Target, an anti-sigma factor antagonist from Nocardiaceae: MPDSSSGPRFEIEVEAFGSTSVVTVIGDIDMTTTESFRSAIESALTASPTALVVDFTEVGFLGTSAMTVLVSAHDRVGEETSILVVANKPATRRPFELAGLTDVLSVHSTRTSAVESAQGSGPGTD

Starting binder, a nanobody (VHH) of 114 residues: QVQLQESGGGLVQAGGSLRLSCAASGSSIGNSFLGWYRQAPGKQREFVAISLPRSTKYAGSVKGRFTISRDNAKNTVYLQMNSLEPEDTAVYYCNVLRDYGAYWGQGTQVTVSA

Co-folded model of the target and the binder:
Amino acid sequence: MPDSSSGPRFEIEVEAFGSTSVVTVIGDIDMTTTESFRSAIESALTASPTALVVDFTEVGFLGTSAMTVLVSAHDRVGEETSILVVANKPATRRPFELAGLTDVLSVHSTRTSAVESAQGSGPGTD
Amino acid sequence: QVQLQESGGGLVQAGGSLRLSCAASGSSIGNSFLGWYRQAPGKQREFVAISLPRSTKYAGSVKGRFTISRDNAKNTVYLQMNSLEPEDTAVYYCNVLRDYGAYWGQGTQVTVSA
């Protein structure tokens, strides 16, 4: 079996599901990977989605620069695109809390919750 | 690396107004994300307002009454607080968010009497 892990330790996948783009990040976001992350976010936004879900489930370290990338994107797109974050571990959730950003960005524990929020369906609409 | 000093707090009667200032030193705040937060005795710090380069966002409890603004030439962020209520009584903190850290001021006390 070929060694599929020969690529970089840091990976980003961008997928579209209707009018929602999902960015899945694997690895760490730090000063060496921030520009790759920024580029992926900008690329995902070129389609002008109604929602961008950023999934940090497989992220081990979330540096402050990840948050500034997302807040900058939020500022640029305004209400045209909702930016929703999946952060299910202390290592990814706590940085948003310490920076005071949980009321600025929409932070969710699961991808399902983020996607449902993006569709406006909320838990009470079955 | 960035130092923040809030001022403009004080005692005010309900219905009154105050303008808080947060002076930054050490580096320019031009591209920074600038926020105001507050903490009442015995409560967790809560979000009040944030100024982004192109937009602003407010907590629901202050929207329409408070206005955040910035003056990059003076390296200062402001919070204009109108129609103050006793529930606004708190220590108010400004913060600056950058790629490698969040920086917080020491706070200024606002007390709103009935």

The site comprised a helical stretch of the target from Thr64 to Arg76, a helix end around Ala99, and the loop that followed through Val104. All three CDRs of the nanobody and part of its framework faced this surface. Numbering is sequential along each chain and follows no antibody scheme.

Every structure and binding outcome here was computed, and none was measured in an experiment. Each design carried one or two replacements in the binder and was compared with the reference, the best design up to that point, beginning with the starting nanobody.

## Design 1: F33L+N95D

According to the prediction, F33L+N95D bound the target far worse than the reference. The binder's Phe33, in CDR1, had rested against the target's Thr68, Val71 and Ser72, while Asn95 in CDR3 only grazed the target's Ala99. The variant could not be placed reliably, so its contacts were unknown. Leucine offers less surface than an aromatic ring, and aspartate brings a charge that is costly to bury. Either could have been responsible, and both were discarded.

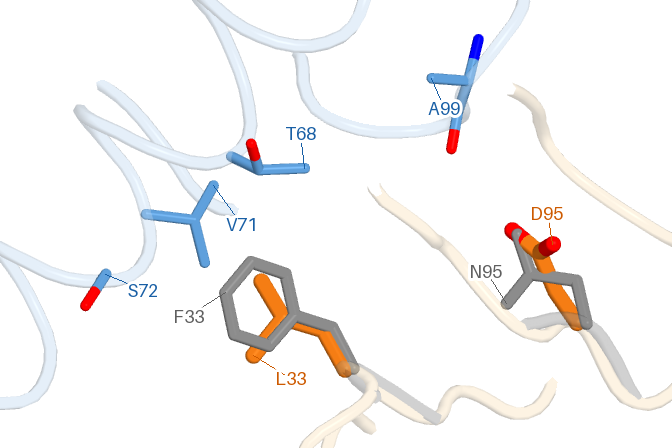
F33L+N95D laid onto the reference pose near target Thr68, Val71, Ser72 and Ala99, with old side chains gray, new ones orange and target residues blue. Each close-up shows one of several predicted models, with close polar atoms joined by dashes; the text goes by what most predictions agree on, which may be fewer bonds.

## Design 2: L52N

The computed outcome of L52N was a severe destabilization of the complex. Leu52, in CDR2, had lain against the target's Val71 and Asp75, and with asparagine no dependable binding geometry emerged. The two side chains are similar in size, which suggested a problem of polarity: an amide needs hydrogen-bond partners, and a valine side chain supplies none.

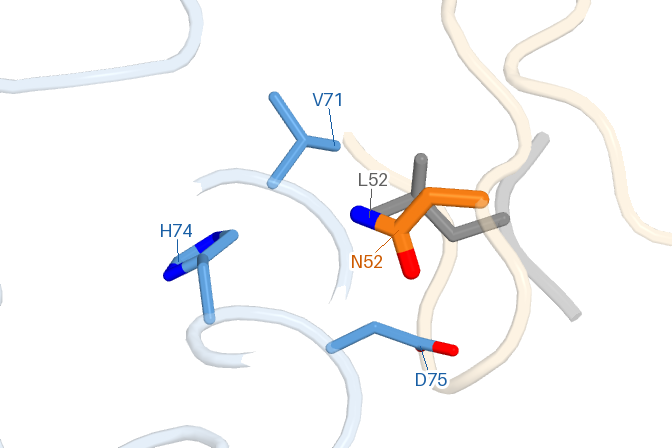
L52N laid onto the reference pose beside target Val71, His74 and Asp75.

## Design 3: F33L+P53A

F33L+P53A was expected to show much weaker binding than the reference. Besides removing the ring that covered the target's Thr68, Val71 and Ser72, it replaced Pro53 in CDR2, which had only brushed the target's Asp75. The modelled placement was again uncertain. Suspicion fell on F33L, common to this design and the first, although neither had tested it alone.

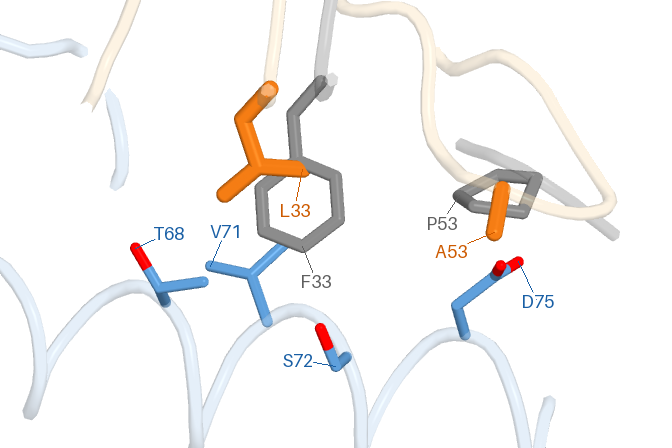
F33L+P53A with target Thr68, Val71, Ser72 and Asp75.

## Design 4: R54K+N95P

For R54K+N95P, predicted binding moved sharply downward. Arg54, in CDR2, had lain against the target's Asp75, forming a salt bridge with it and a hydrogen bond through its own backbone. The binder's Asn95 had made only slight contact with the target's Ala99. No trustworthy pose remained to inspect. Lysine keeps the charge but lacks arginine's broad guanidinium group, and proline could have distorted the strand leading into CDR3. The two effects could not be separated.

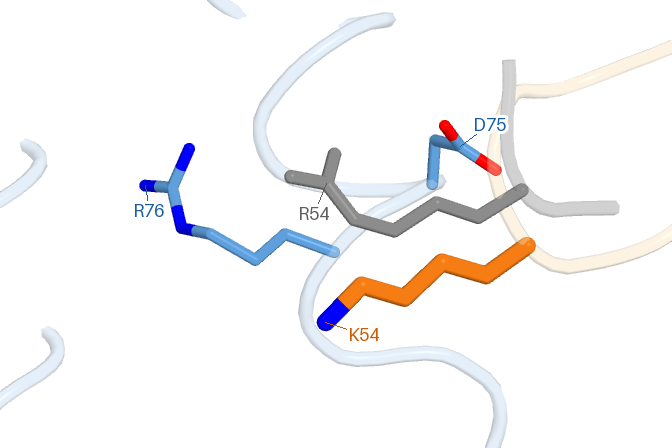
R54K laid onto the reference pose beside target Asp75 and Arg76.

## Design 5: G101Q

Our calculations indicated that G101Q strongly disfavored complex formation. Position 101 of the binder, in CDR3, skimmed the target's Thr64 as either glycine or glutamine, and the framework's Trp104 even gained contact with the target's Ala99 and Gly100. The contacts therefore did not explain the result. Possibly the loop relied on backbone angles that glycine adopts more easily than other residues.

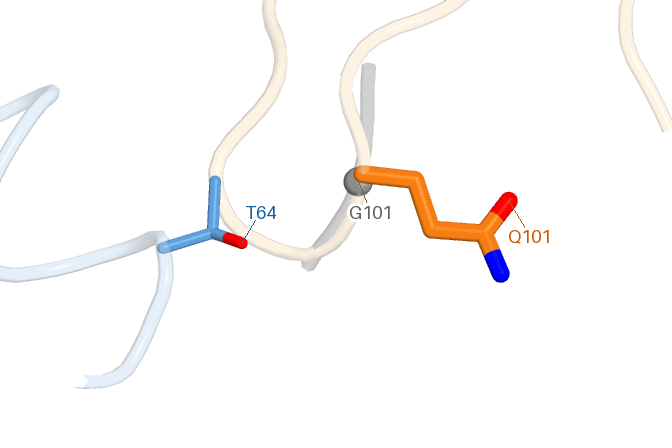
G101Q beside target Thr64.

## Design 6: P53L

One would expect the P53L variant to bind the target more tightly than the reference. Where the binder's Pro53 had made only glancing contact with the target's Asp75, Leu53 hydrogen-bonded to it through the backbone. The binder's Trp104 also came to rest against the target's Gly100.

Proline has no backbone NH, so replacing it plausibly supplied a donor for the aspartate. On that reading, the useful change lay in the main chain, and leucine itself need not have been special. P53L was carried forward as the new reference.

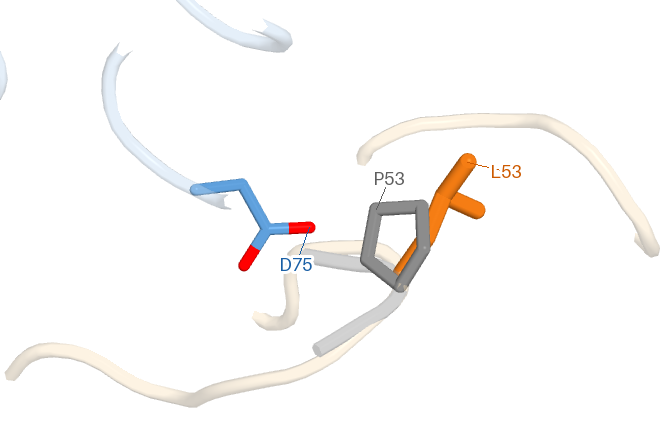
P53L beside target Asp75.

## Design 7: K57A

The prediction had K57A binding far worse than the reference. Lys57, at the end of CDR2, had hydrogen-bonded to the backbone of the target's Val104, whereas alanine made no lasting contact with the target. A lysine can reach across a gap and offer its ammonium group to a backbone carbonyl. Alanine has neither the length nor the donor, which probably accounted for the loss.

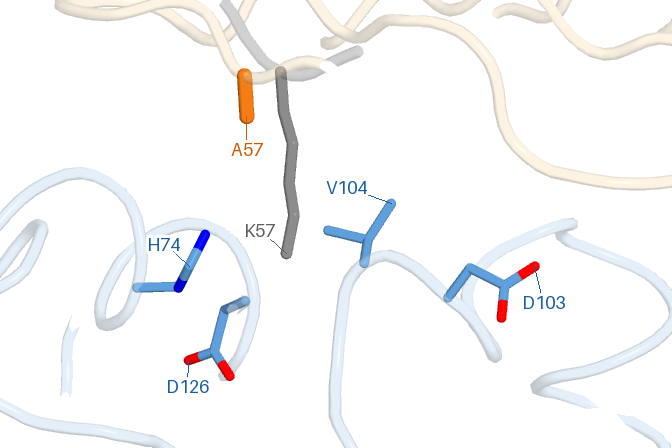
K57A with target His74, Asp103, Val104 and Asp126.

## Design 8: F33L

The modelled outcome of F33L alone was a greatly destabilized complex. The binder's Leu33 still met the target's Val71 but no longer reached Thr68 or Ser72. The hydrogen bond from the binder's Lys57 to the target's Val104 also disappeared.

The flat ring seemed to span a face of the helix that leucine could only partly cover. F33L may thus have been enough to explain designs 1 and 3, leaving the separate effects of N95D and P53A unknown.

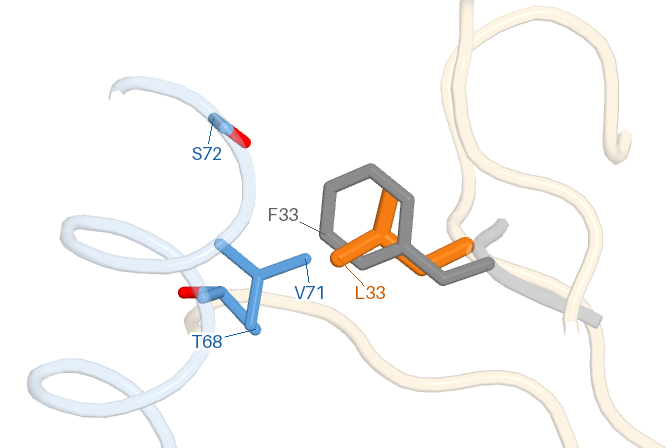
F33L against target Thr68, Val71 and Ser72.

## Design 9: N31G+L52M

N31G+L52M was predicted to show stronger binding than the reference. Position 31, in CDR1, had no persistent contact with the target before or after. In this reference the binder's Leu52 touched only the target's Asp75, while Met52 extended across Val71, His74 and Asp75.

Methionine is nonpolar like leucine but longer and unbranched, so it may have followed the helix surface more closely. That was the visible change, although an indirect effect of glycine on CDR1 could not be excluded. Both replacements joined P53L in the reference.

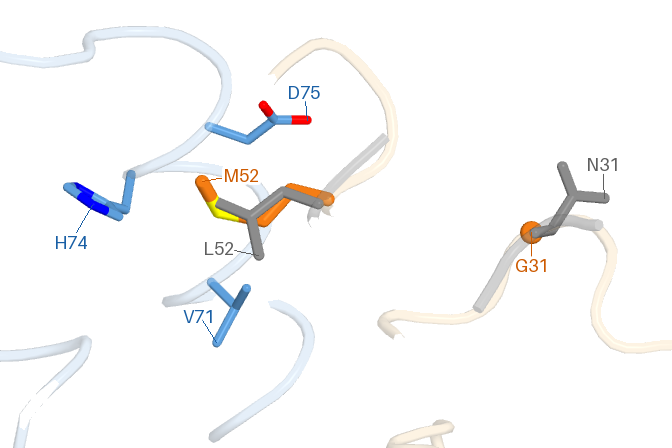
N31G+L52M, with target Val71, His74 and Asp75 drawn.

## Design 10: L97R

With L97R, the direction of computed binding was steeply downward. Leu97, in CDR3, had nestled against the target's Thr68 and Leu101, between the helix and the loop. The arginine variant had no well-defined position on the target. A long, charged side chain was probably a poor match for a snug and largely nonpolar spot.

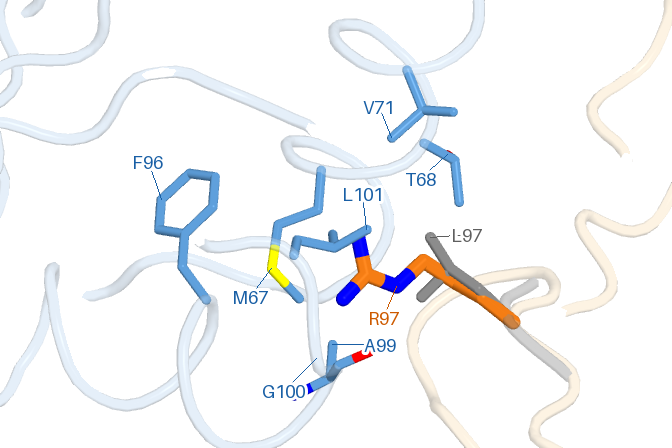
L97R laid onto the reference pose among target Met67, Thr68, Val71, Phe96, Ala99, Gly100 and Leu101.

## Design 11: R98N

The calculations indicated that R98N favored complex formation. This CDR3 position only brushed the target's Thr64 and Thr68, whether it held arginine or asparagine. The binder's Asp99 actually lost its backbone-to-backbone hydrogen bond with the target's Ser65, and the binder's Tyr100 lost contact with the target's Met31. These changes offered no explanation for the improvement. R98N was added to the reference.

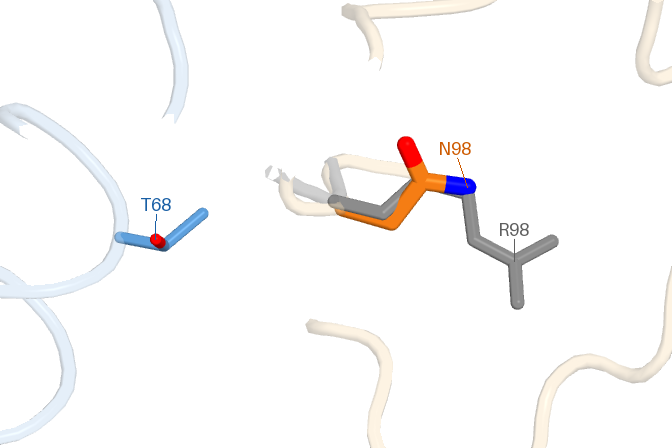
R98N beside target Thr68.

## Design 12: M52R

One would expect M52R to bind much more weakly than the reference. The binder's Met52 had covered the target's Val71, His74 and Asp75, and with arginine the calculation could not settle on a credible arrangement. A positive charge near Asp75 might have looked attractive, but the side chain also had to lie against Val71. Taken with L52N, this suggested that position 52 needed a nonpolar residue.

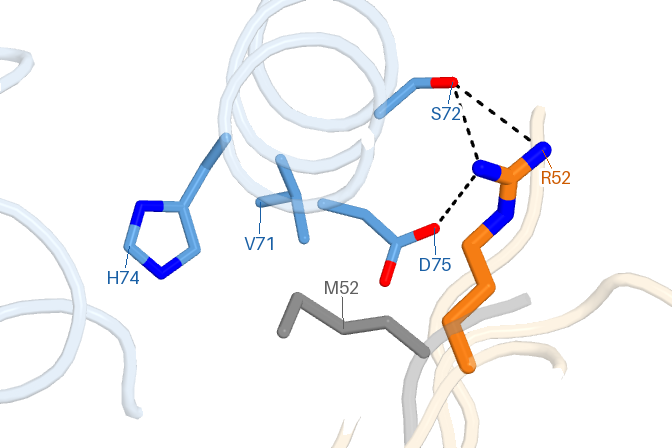
M52R with target Val71, Ser72, His74 and Asp75.

## Design 13: K57I+L97M

According to the prediction, K57I+L97M bound far worse than the reference, and its placement was unreliable. The binder's Lys57 had donated a hydrogen bond to the backbone of the target's Val104, something an isoleucine side chain cannot do. The binder's Leu97 had sat against the target's Thr68 and Leu101, where methionine would keep the nonpolar character but alter the shape. Given K57A, losing the lysine might have sufficed, so L97M could not be judged separately.

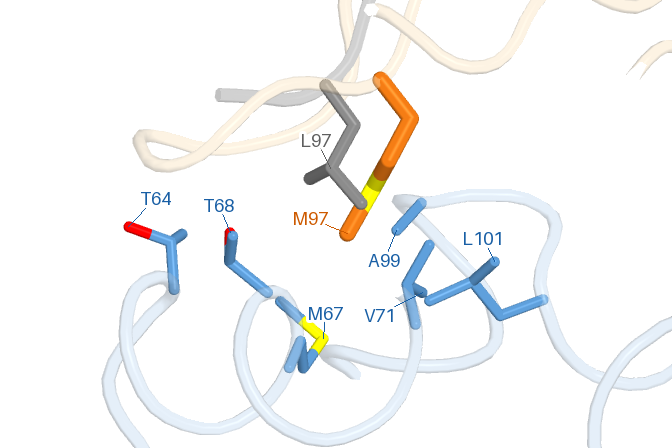
L97M among target Thr64, Met67, Thr68, Val71, Ala99 and Leu101.

## Design 14: F33Y+K57L

F33Y+K57L greatly destabilized the modelled complex. The binder's Tyr33 preserved phenylalanine's contacts with the target's Thr68, Val71 and Ser72. Leu57, however, leaned on the target's His74 and gave up the hydrogen bond to Val104. Elsewhere, the binder's Ile50 lost the target's Val104, Arg54 lost the target's Arg76, and Asn95 lost a hydrogen bond it had by then formed with the backbone of the target's Ala99.

This pattern pointed toward K57L, in line with the other replacements of that lysine, though the added hydroxyl of tyrosine was never tested alone.

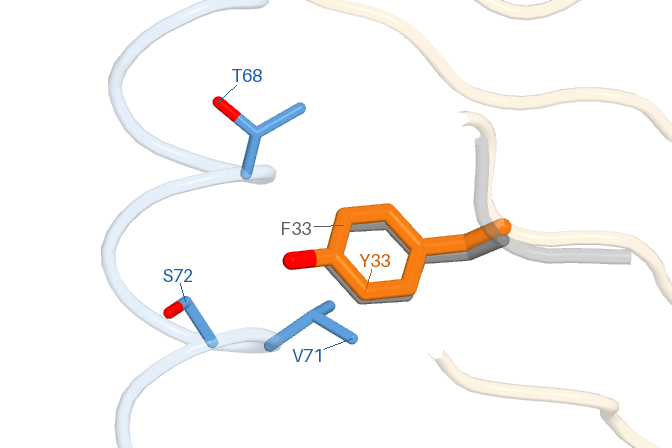
F33Y against target Thr68, Val71 and Ser72.

## Design 15: L53K+G101P

L53K+G101P was expected to show far weaker binding than the reference. The binder's Lys53 retained the backbone hydrogen bond to the target's Asp75, and Pro101 grazed the target's Thr64 much as glycine had. Nearby, the binder's Asp99 no longer rested against the target's Ser65. These modest changes explained little of so large a drop. A stiffened CDR3 would be consistent with the G101Q result, but the lysine may also have contributed.

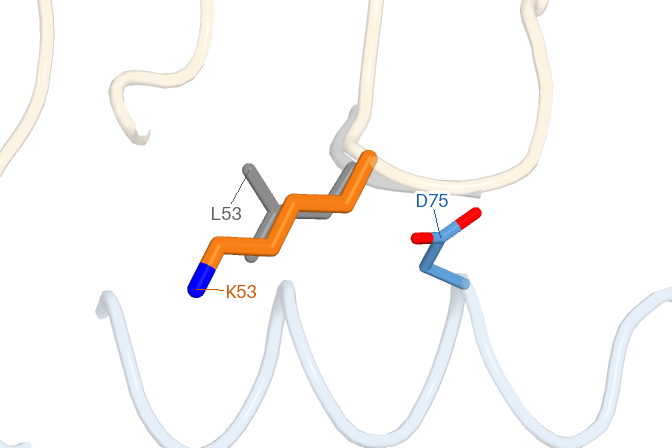
L53K beside target Asp75.

## Design 16: L97W

For L97W, predicted binding went markedly downward. The binder's Leu97 had fitted against the target's Thr68 and Leu101, while the tryptophan variant yielded no convincing complex. Tryptophan is hydrophobic, so its bulk was the likelier problem. Together with L97R, the result suggested limited room at this position.

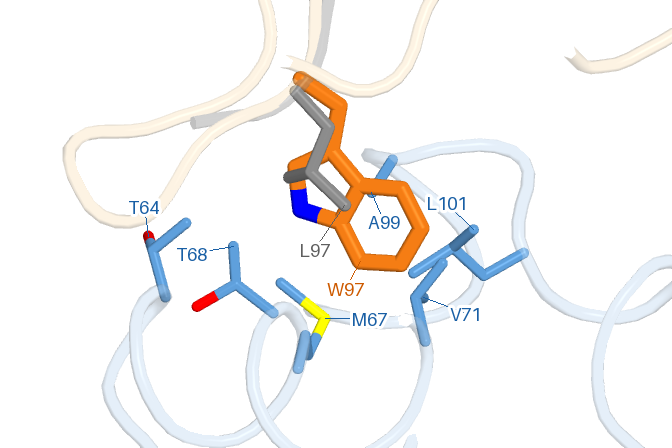
L97W laid onto the reference pose among target Thr64, Met67, Thr68, Val71, Ala99 and Leu101.

## Design 17: R54W

Our calculations indicated that R54W heavily disfavored complex formation, leaving the pose unresolved. In this reference the binder's Arg54 lay along the target's Asp75 and Arg76 and hydrogen-bonded to Asp75 through its backbone, though the initial salt bridge was no longer seen. Tryptophan still has a backbone NH, but its rigid, uncharged rings may have suited this polar helix end poorly and displaced the loop.

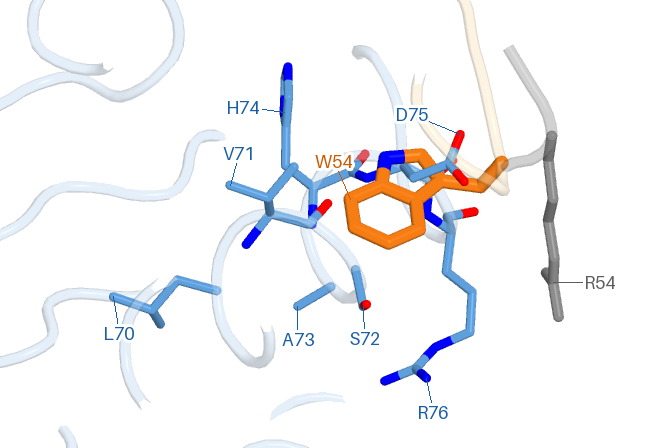
R54W laid onto the reference pose beside the target stretch from Leu70 to Arg76.

## The resulting nanobody

The best design overall was design 11, carrying N31G+L52M+P53L+R98N: QVQLQESGGGLVQAGGSLRLSCAASGSSIGGSFLGWYRQAPGKQREFVAISMLRSTKYAGSVKGRFTISRDNAKNTVYLQMNSLEPEDTAVYYCNVLNDYGAYWGQGTQVTVSA

It was predicted to bind far better than the starting nanobody, with a confidently modelled interface.

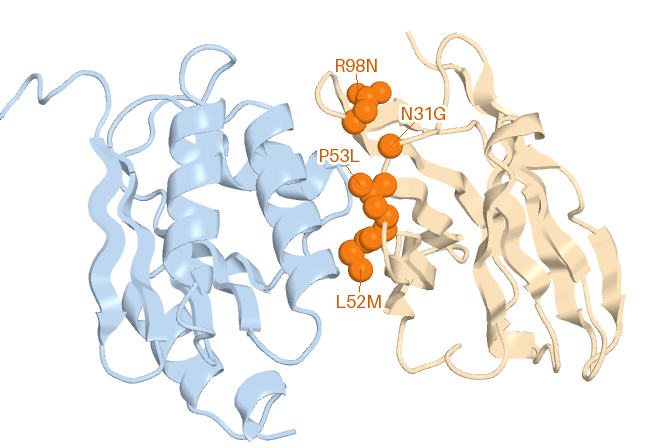
The whole final complex, with the target pale blue, the binder pale orange and the side chains that differ from the start as orange spheres.

## What this target wanted from a binder

Along the target's helix, the predictions favored an aromatic ring at binder position 33 to span Thr68, Val71 and Ser72, and a flexible nonpolar side chain at 52, with methionine in the best design. At 97 they favored a leucine-sized hydrophobe against the target's Thr68 and Leu101. The target's Asp75 accepted backbone hydrogen bonds from binder residues 53 to 55, which argued for keeping proline out of 53 and retaining Arg54 and Ser55.

At the target's loop, the predictions favored the binder's Lys57 as a donor to the Val104 backbone. The binder's Tyr37, Phe47, Ile50 and Trp104 also engaged this region, and its Asp99 hydrogen-bonded to the target's Thr68, but these positions were never varied. In CDR3, Asn98 was preferred to arginine and Gly101 was best left alone, for reasons the contacts did not reveal.

The changes to avoid, as far as the predictions went, were leucine in place of the ring at 33, polar or charged residues at 52, tryptophan at 54, large side chains at 97, and nonpolar substitutes for Lys57.